# Fitting an antibody to a bacterial DUF4143 protein

The target is a bacterial DUF4143 domain-containing protein, possibly just one domain of it, and the binder is an antibody Fv.

Target sequence: MDYASAEIDLILEFHGNEKWAIEIKHSSSPKISKGFYIASADIKPHQMFVVYSGSDQFSMGNDIKAISLMGLMHKIIEMDKD

Starting heavy-chain and light-chain sequences: VH: EVQLQESGPSLVKPSQTLSLTCSVTGDSITLEDWSWIRKFPGNKLEYMGYIDSDGGTTYHPSLKSRISITRDTSKNQYYLQLNSVTTEDTATYYCASYDTDVWGAGTTVTVSS VL: DIVLTQSPATLSVTPGDSVSLSCRASQSVDKQLHWYQQKSHESPRLLIKYASIRDSGIPSRFSGSGSGTDFTLSINSVETEDFGMYFCQQSYDDPDTFGGGTKLEIK

Folding the sequences together gives this model.
């Protein structure tokens, strides 16, 4: 009996121990993987994002945000300016 | 464009194993997670389980003792096996992407003597 | 299992009417509530994801609202092509579950 893998595609670390957990999806209609939830419970990131192929940013619940790659890059740039 | 197509028997006898194939075109099955969902007579839908991009599986607890979802990456197919079927397993079976934005056409399986 | 209760079971309307379909969860599912349409002899079609976000290609007459336990699918000015079954689904907790459906039929 196998369970879904518990892993995060990308973890970004910023100054002040700020961590972002990122799941990468090919879909324009992303759904949060159960493995992402499990791994995030251990890591306790400050921000959680699902990078997907659509252009909108929206809340997926549980403080997880769907975002485009460009939208994520903008947020990373704004974080560095602090 | 991703397309999914179910195939397998339309009639299975009680106590036998139901085996279905989902053929995926337009995407590699190793890049996404893939689900099996069934619809009973009376329009009740049940999420049976899924296989993730790494081959890990998650199953509905009521089916856990008799369900298996597997894949063959070289054929770009994934499979449902449901053991020890009863007439209560009569349903239309769908394969679908985990995100449930793409569904196959469905295949109706009747479990009867 | 999280139980999703849809009401009403059947809505009989005339094309051009506006309608609302209810889905209530037995516990909070936050925004992880999705709406599907299924017409006769077709597979389900995703309409609304994460309570309020229309899937690509879905007409603007469809909209969703809600969070937590109470959710609504609204259809502004029903068209003849909209008749069929509507299901909600939660993806908040395993196992994913579906509501029992609402049948939208012509009066």
């Amino acid at each position: 009996m196998d369970y879904a893998s518990a892993e995060i595609d990308l973890i970004l670390e910023f100054h002040g121990n700020e961590k972002w957990a990122i799941e990468i999806k090919h879909s324009s209609s992303p759904k949060i993987s159960k493995g992402f939830y499990i791994a995030s419970a251990d890591i306790k990131p400050h921000q959680m994002f699902v990078v997907y192929s659509g252009s909108d940013q929206f809340s997926m619940g549980n403080d997880i945000k769907a975002i485009s790659l460009m939208g994520l890059m903008h947020k990373i740039i704004e974080m560095d300016k602090d | 464009e991703v397309q999914l197509q179910e195939s397998g028997p339309s009639l299975v006898k009680p106590s036998q194993t139901l085996s279905l194939t989902c053929s995926v075109t337009g995407d590699s099955i190793t890049l996404e997670d893939w689900s099996w969902i069934r619809k009973f007579p009376g329009n009740k839908l049940e999420y049976m389980g899924y296989i993730d991009s790494d081959g890990g599986t998650t199953y509905h607890p009521s089916l856990k003792s008799r369900i298996s979802i597997t894949r063959d990456t070289s054929k770009n197919q994934y499979y449902l096996q449901l053991n020890s079927v009863t007439t209560e397993d009569t349903a239309t079976y769908y394969c679908a992407s985990y995100d449930t934005d793409v569904w196959g056409a469905g295949t109706t399986v009747t479990v009867s003597s | 299992d999280i139980v999703l209760t849809q009401s009403p079971a059947t809505l009989s309307v005339t094309p051009g009417d506006s309608v609302s379909l209810s889905c209530r969860a037995s516990q909070s599912v936050d925004k992880q509530l999705h709406w599907y349409q299924q017409k006769s002899h077709e597979s389900p079609r995703l309409l609304i994801k994460y309570a309020s976000i229309r899937d690509s290609g879905i007409p603007s007459r469809f909209s969703g609202s809600g969070s937590g336990t109470d959710f609504t699918l609204s259809i502004n000015s029903v068209e003849t092509e909209d008749f069929g079954m509507y299901f909600c689904q939660q993806s908040y907790d395993d196992p994913d579950t579906f509501g029992g459906g609402t049948k939208l039929e012509i009066k």

The site centers on a target loop running from His26 to Ser33, the helix residues Lys34 and Tyr37, and a strand through Phe58 and Met60 that leads to Asn62. Antibody residues are numbered sequentially along each chain.

Nothing here has been tested at the bench, so all structures and outcomes are a model's predictions. Each step is compared with the baseline, the best design up to that point.

## CDR-L1 and CDR-H2

Light-chain Asp30 rests against target Gly61 and hydrogen-bonds to the backbone of Asn62. What happens with the replacement D30L?

Result: The design ranks worse and is set aside. The model cannot place it reliably, so its contacts are unknown. Leucine's side chain cannot form hydrogen bonds, which may explain the drop.

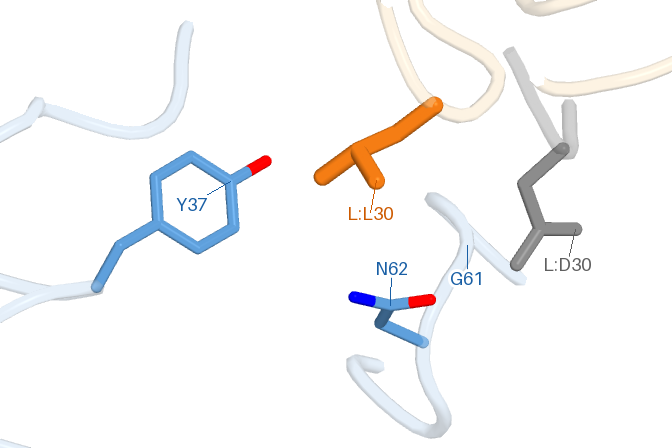
Light-chain D30L near target Tyr37, Gly61 and Asn62, with the old side chain gray, the new one orange and the target's residues blue. Throughout, dashed lines are the polar contacts of just the one model drawn; the discussion ignores those that don't recur across predictions.

Heavy-chain Tyr50 lies against target Ala4 and Lys34. How does the larger ring of Y50W fare?

Result: It is predicted to be harmless, and the baseline stands. The tryptophan finds no consistent partner, while heavy-chain Leu31 loses target His26 and heavy-chain Tyr98 loses target Ile32 and Ser33. The contacts do not explain why these losses cost so little.

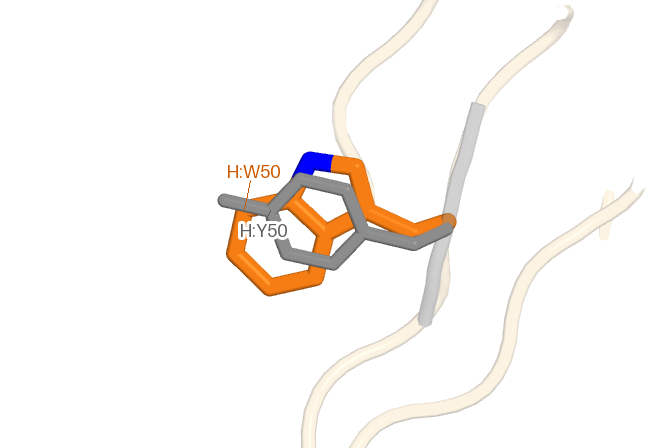
Heavy-chain Y50W, with the old binder overlaid on the new pose and no target residue near enough to draw.

Light-chain Lys31 only grazes target Ser59, Met60 and Gly61. What does K31L do there?

Result: It scores above the baseline and is carried forward. The leucine settles against target Ser59 and Gly61. This stretch of strand offers no charged side chain, so a nonpolar residue probably suits it better than a flexible, charged one.

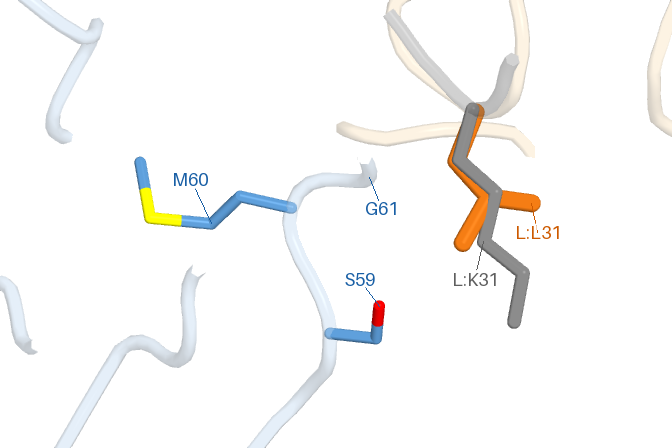
Light-chain K31L beside target Ser59, Met60 and Gly61.

## CDR-H3 and the light-chain loops

Heavy-chain Tyr98 leans on target Lys31, hydrogen-bonds to it through its own backbone, and also bonds to the backbone of target Ile32. What follows when Y98A removes the ring?

Result: The ranking hardly moves, and the baseline is kept. Alanine just brushes target Lys31, and heavy-chain Asp99 loses contact with target Ser29 and the Lys31 backbone. However, heavy-chain Thr100 and light-chain Gln89 now hydrogen-bond to that lysine, and the heavy-chain Leu31 backbone bonds to target His26. These gains may offset the losses.

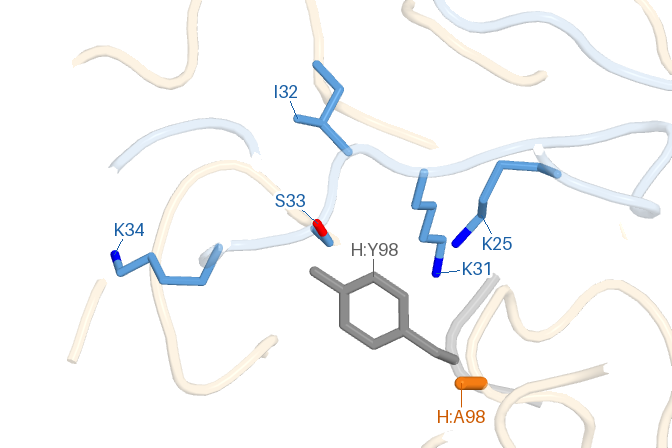
Heavy-chain Y98A with target Lys25, Lys31, Ile32, Ser33 and Lys34.

Light-chain Tyr92 makes only glancing contact with target Lys34 and Asn62. Does Y92W change matters?

Result: The design scores level with the baseline and is not adopted. Tryptophan reaches target Asn62, but light-chain Asp94 no longer lies against target Lys34, and heavy-chain Tyr98 loses its bond to target Ile32. Extra aromatic surface seems to buy little here.

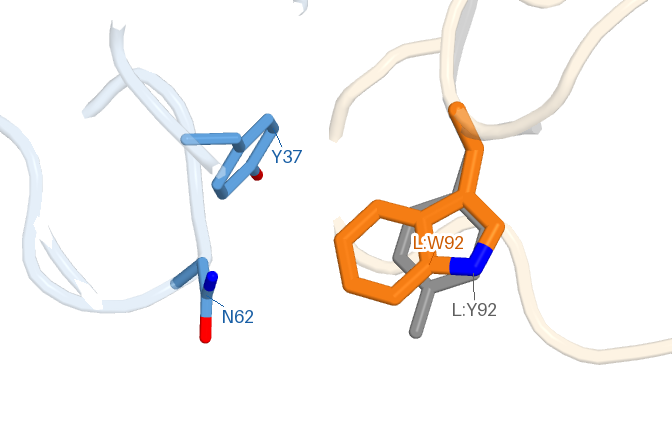
Light-chain Y92W near target Tyr37 and Asn62.

Light-chain Ile53 sits against target Phe58. What is the effect of the smaller, more polar I53T?

Result: This replacement is predicted to be harmless, and isoleucine stays. Threonine still meets target Phe58, although hydrogen bonds from light-chain Lys49 to target Ser29 and from heavy-chain Tyr98 to target Ile32 disappear. A short branched side chain is apparently enough to reach the ring.

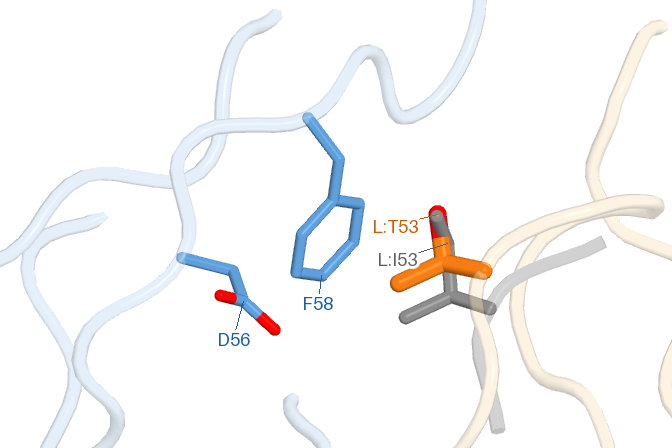
Light-chain I53T with target Asp56 and Phe58.

Light-chain Leu31 covers target Ser59 and Gly61. What if L31V shortens it?

Result: The design ranks neither better nor worse, so leucine remains. Valine contacts target Met60 instead, and light-chain Gln32 gains a hydrogen bond to the Met60 backbone. The strand seems to accept either aliphatic shape.

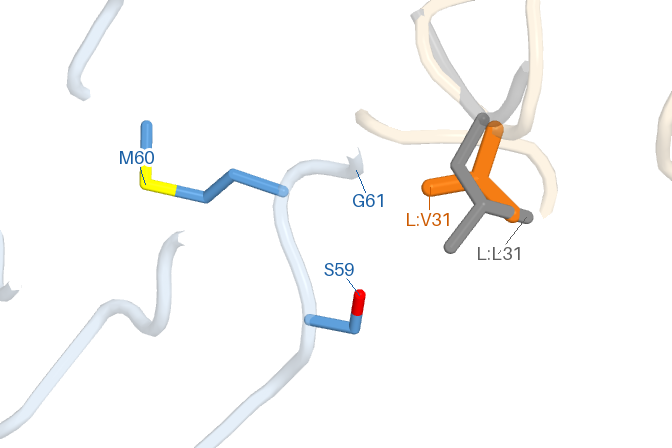
Light-chain L31V beside target Ser59, Met60 and Gly61.

## Around target His26, Lys31 and Asn62

Heavy-chain Thr100 lies just within reach of target Lys31. What comes of the longer side chain in T100Q?

Result: The design is on a par with the baseline, which stays. Glutamine does hydrogen-bond to the lysine, but that bond may merely replace one with water.

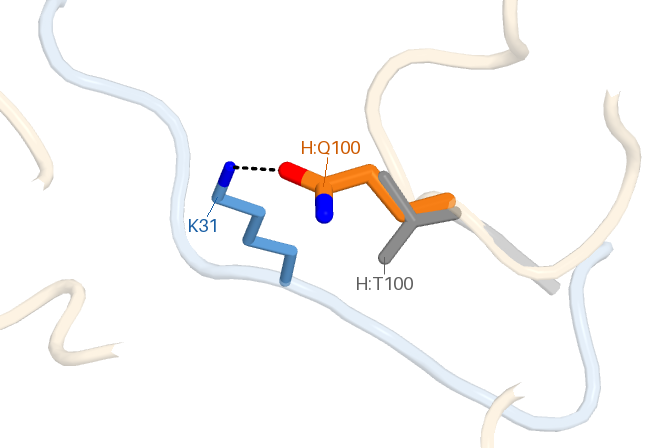
Heavy-chain T100Q and target Lys31.

Heavy-chain Leu31 rests on target His26. How does an aromatic ring, L31F, compare?

Result: The replacement is predicted to be neutral and is not kept. Phenylalanine meets the same histidine, suggesting that leucine already covers the useful surface.

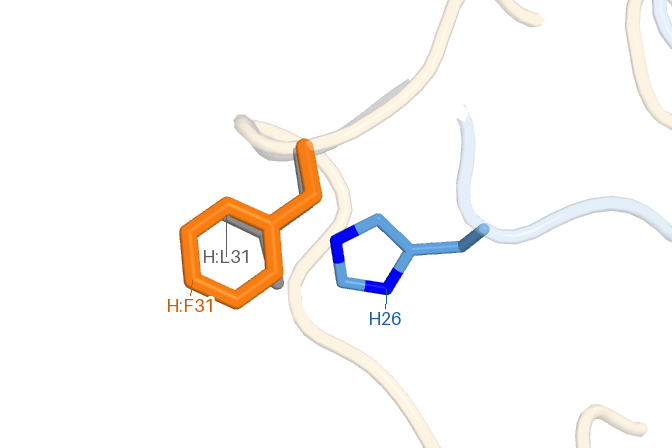
Heavy-chain L31F and target His26.

Heavy-chain Thr100 still only skims target Lys31. What does a negative charge, T100E, do?

Result: It too leaves the ranking much as it was, and threonine stays. Glutamate forms a salt bridge with target Lys31, but heavy-chain Asp99 loses one with target Lys25. The contacts of heavy-chain Tyr98 with target Ile32 and light-chain Asp94 with target Lys34 also lapse, so the gain may be canceled out.

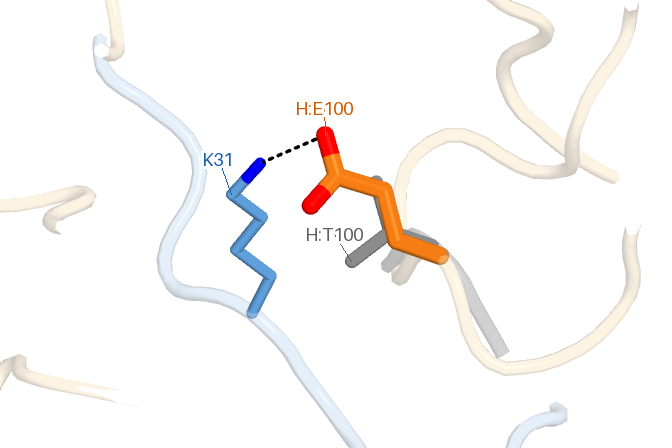
Heavy-chain T100E and target Lys31.

Light-chain Tyr92 remains at the fringe of target Lys34 and Asn62. What about an amide, Y92Q?

Result: The design ranks better and becomes the baseline. Glutamine hydrogen-bonds to target Asn62, and light-chain Gln32 gains a bond to the target Met60 backbone, though light-chain Asp94 slips off target Lys34. Since tryptophan reached Asn62 without benefit, polar pairing probably matters more than bulk.

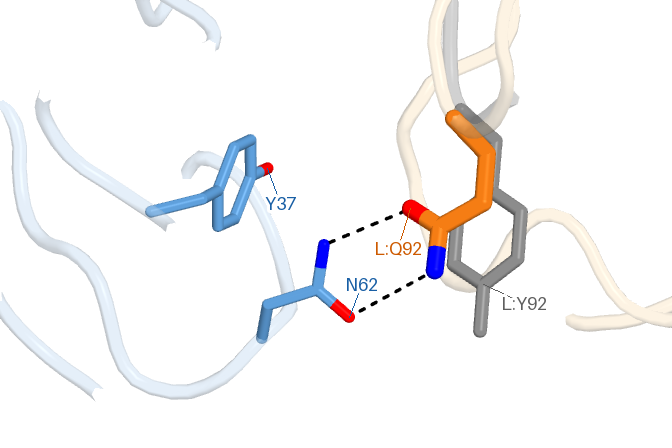
Light-chain Y92Q near target Tyr37 and Asn62.

## The target loop and its flanks

Heavy-chain Asp99 lies along target Ser27, Ser29, Pro30 and Lys31, hydrogen-bonding to Ser27 and the Lys31 backbone. Heavy-chain Thr100 has no lasting contact, and light-chain Ile53 meets target Phe58. What happens when heavy-chain D99L/T100G and light-chain I53V arrive together?

Result: The combination is predicted to be helpful, and all three replacements are carried forward. Leu99 rests on target Ser29, Gly100 makes no regular contact, and Val53 retains target Phe58. Heavy-chain Glu32 now reaches target Ser27, while heavy-chain Asp33 forms a salt bridge with target Lys25 and lies against Lys31.

Hydrogen bonds from heavy-chain Tyr98 to target Ile32 and heavy-chain Asp101 to target Ser27 are lost, as is the contact of light-chain Lys49 with target Phe58. The heavy-chain loops may have found a better seat, but no single replacement can take the credit.

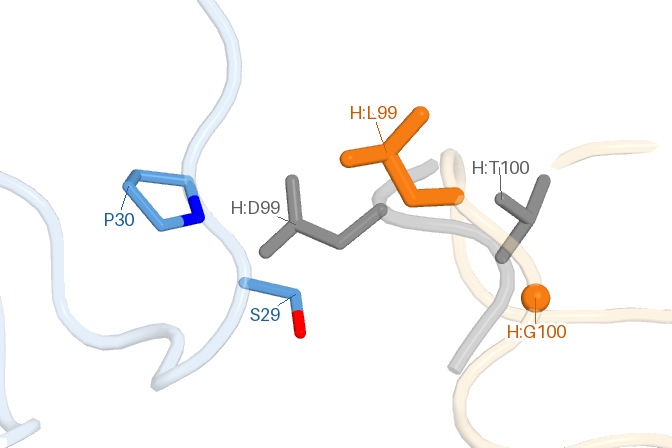
Heavy-chain D99L/T100G near target Ser29 and Pro30, with the old binder overlaid on the new pose.

Heavy-chain Asp33 now pairs with target Lys25 and touches Lys31. How does D33L, similar in size but uncharged, perform?

Result: It scores below the baseline and is dropped. Leucine keeps the contact with target Lys31 but cannot form the salt bridge, so the charge is probably what counts.

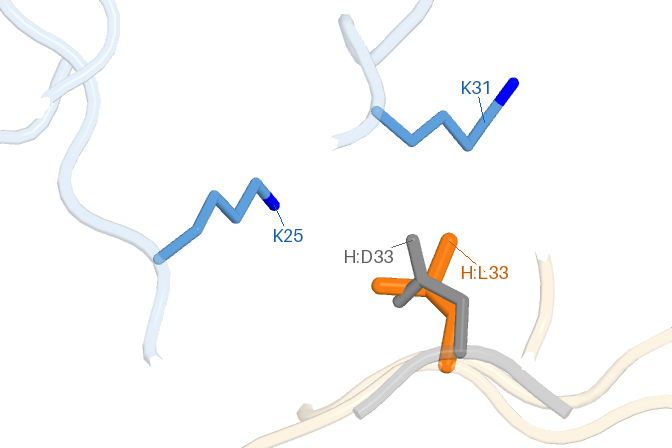
Heavy-chain D33L with target Lys25 and Lys31.

Heavy-chain Thr58 scarcely reaches target Lys34. Does T58Q make a difference?

Result: It is predicted to be harmless, and the baseline is unchanged. Glutamine holds no stable contact with the target, so the position seems peripheral.

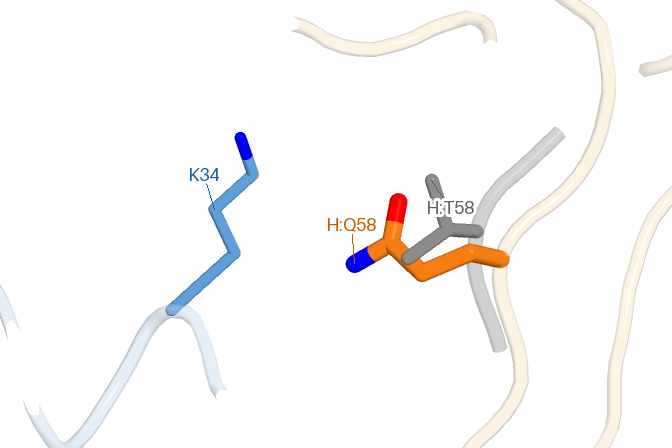
Heavy-chain T58Q and target Lys34.

Light-chain Asp30 lies against target Gly61 and Asn62 and bonds to the Asn62 backbone. What follows from reversing its charge with D30K?

Result: The replacement is predicted to be harmful, and aspartate stays. Lysine touches and hydrogen-bonds to target Asn62, but the Gly61 contact and the backbone bond are gone. As leucine also ranks worse, this spot likely calls for a short side chain that can accept a backbone hydrogen bond.

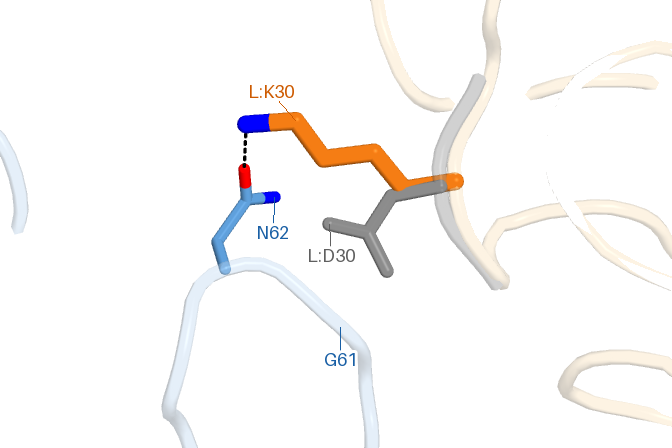
Light-chain D30K beside target Gly61 and Asn62.

## CDR-H3 and CDR-L3

In the current baseline, heavy-chain Tyr98 simply leans on target Lys31. What does Y98S do in this setting?

Result: The design ranks better and takes over as the baseline. Serine only brushes target Ser27, Ser29, Pro30 and Lys31, but heavy-chain Leu99 gains contact with Pro30 and Lys31, and heavy-chain Asp101 recovers its bond to Ser27. Removing the ring may let these neighbors close in. Alanine was neutral before CDR-H3 changed, so the benefit could depend on the new surroundings or on serine itself.

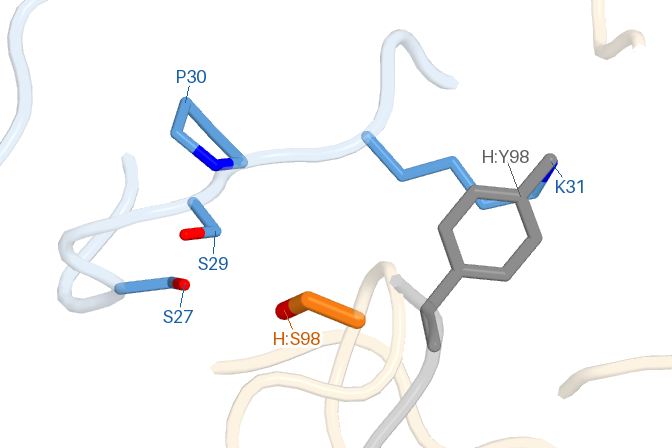
Heavy-chain Y98S with target Ser27, Ser29, Pro30 and Lys31.

Heavy-chain Leu99 nestles against target Ser29, Pro30 and Lys31. How does L99Y fare?

Result: It scores far below the baseline and is discarded. Tyrosine touches the same residues, but heavy-chain Asp101 loses its bond to target Ser27. Light-chain Lys49 also loses its bond to the target Ser28 backbone and no longer lies against Ser29. The bulky ring probably pushes the target loop away from these partners.

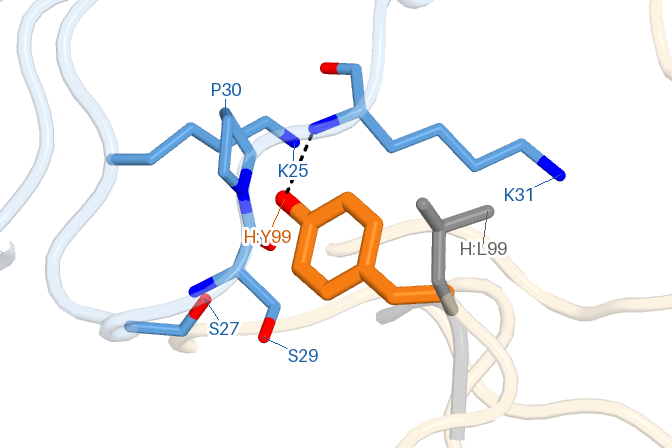
Heavy-chain L99Y with target Lys25, Ser27, Ser29, Pro30 and Lys31.

Light-chain Asp93 has no persistent contact with the target. What happens when D93T removes its charge?

Result: The ranking is essentially unchanged, and aspartate is retained. Threonine also stays clear of the target, which likely explains the indifference.

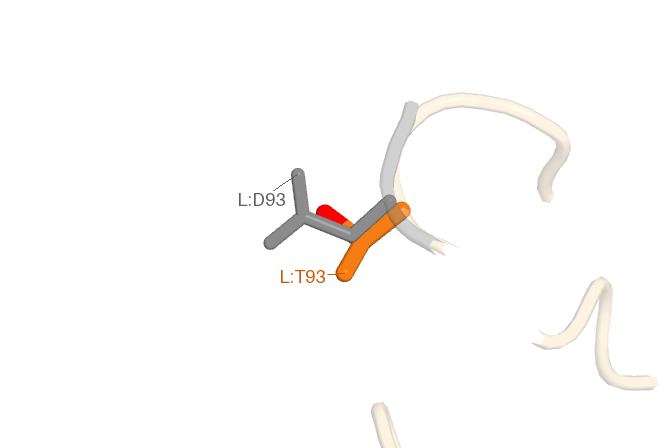
Light-chain D93T, with no target residue near enough to draw.

## The interface as a whole

The best design carries heavy-chain Y98S/D99L/T100G and light-chain K31L/I53V/Y92Q. It ranks far better than the starting antibody, with moderate confidence in its predicted interface.

Its sequences are: VH: EVQLQESGPSLVKPSQTLSLTCSVTGDSITLEDWSWIRKFPGNKLEYMGYIDSDGGTTYHPSLKSRISITRDTSKNQYYLQLNSVTTEDTATYYCASSLGDVWGAGTTVTVSS VL: DIVLTQSPATLSVTPGDSVSLSCRASQSVDLQLHWYQQKSHESPRLLIKYASVRDSGIPSRFSGSGSGTDFTLSINSVETEDFGMYFCQQSQDDPDTFGGGTKLEIK

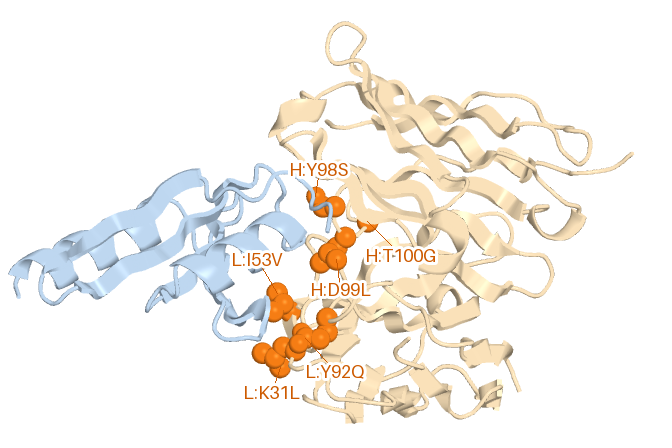
The whole final complex, with the target pale blue, the binder pale orange and side chains that differ from the start as orange spheres.

Along the target loop, the predictions favor a compact CDR-H3, with serine at heavy-chain 98 and leucine at 99 against target Ser29, Pro30 and Lys31. Heavy-chain Asp101 and light-chain Lys49, Tyr50 and Asp55 surround this patch with hydrogen bonds, while heavy-chain Leu31 and Glu32 cover target His26. The modeled salt bridges join heavy-chain Asp33 to target Lys25 and light-chain Asp96 to target Lys31, though the latter was never varied.

Along the target strand, the predictions favor aliphatic side chains at light-chain 31 and accept small branched ones at 53, where target Phe58 also meets light-chain Tyr50. Polar partners suit the far end, with light-chain Asp30 and Gln92 engaging target Asn62 and light-chain Gln32 bonding to target Tyr37 and the Met60 backbone.

The predictions argue against leucine or lysine at light-chain 30, against giving up the acid at heavy-chain 33, and most strongly against a bulky ring like tyrosine's at heavy-chain 99.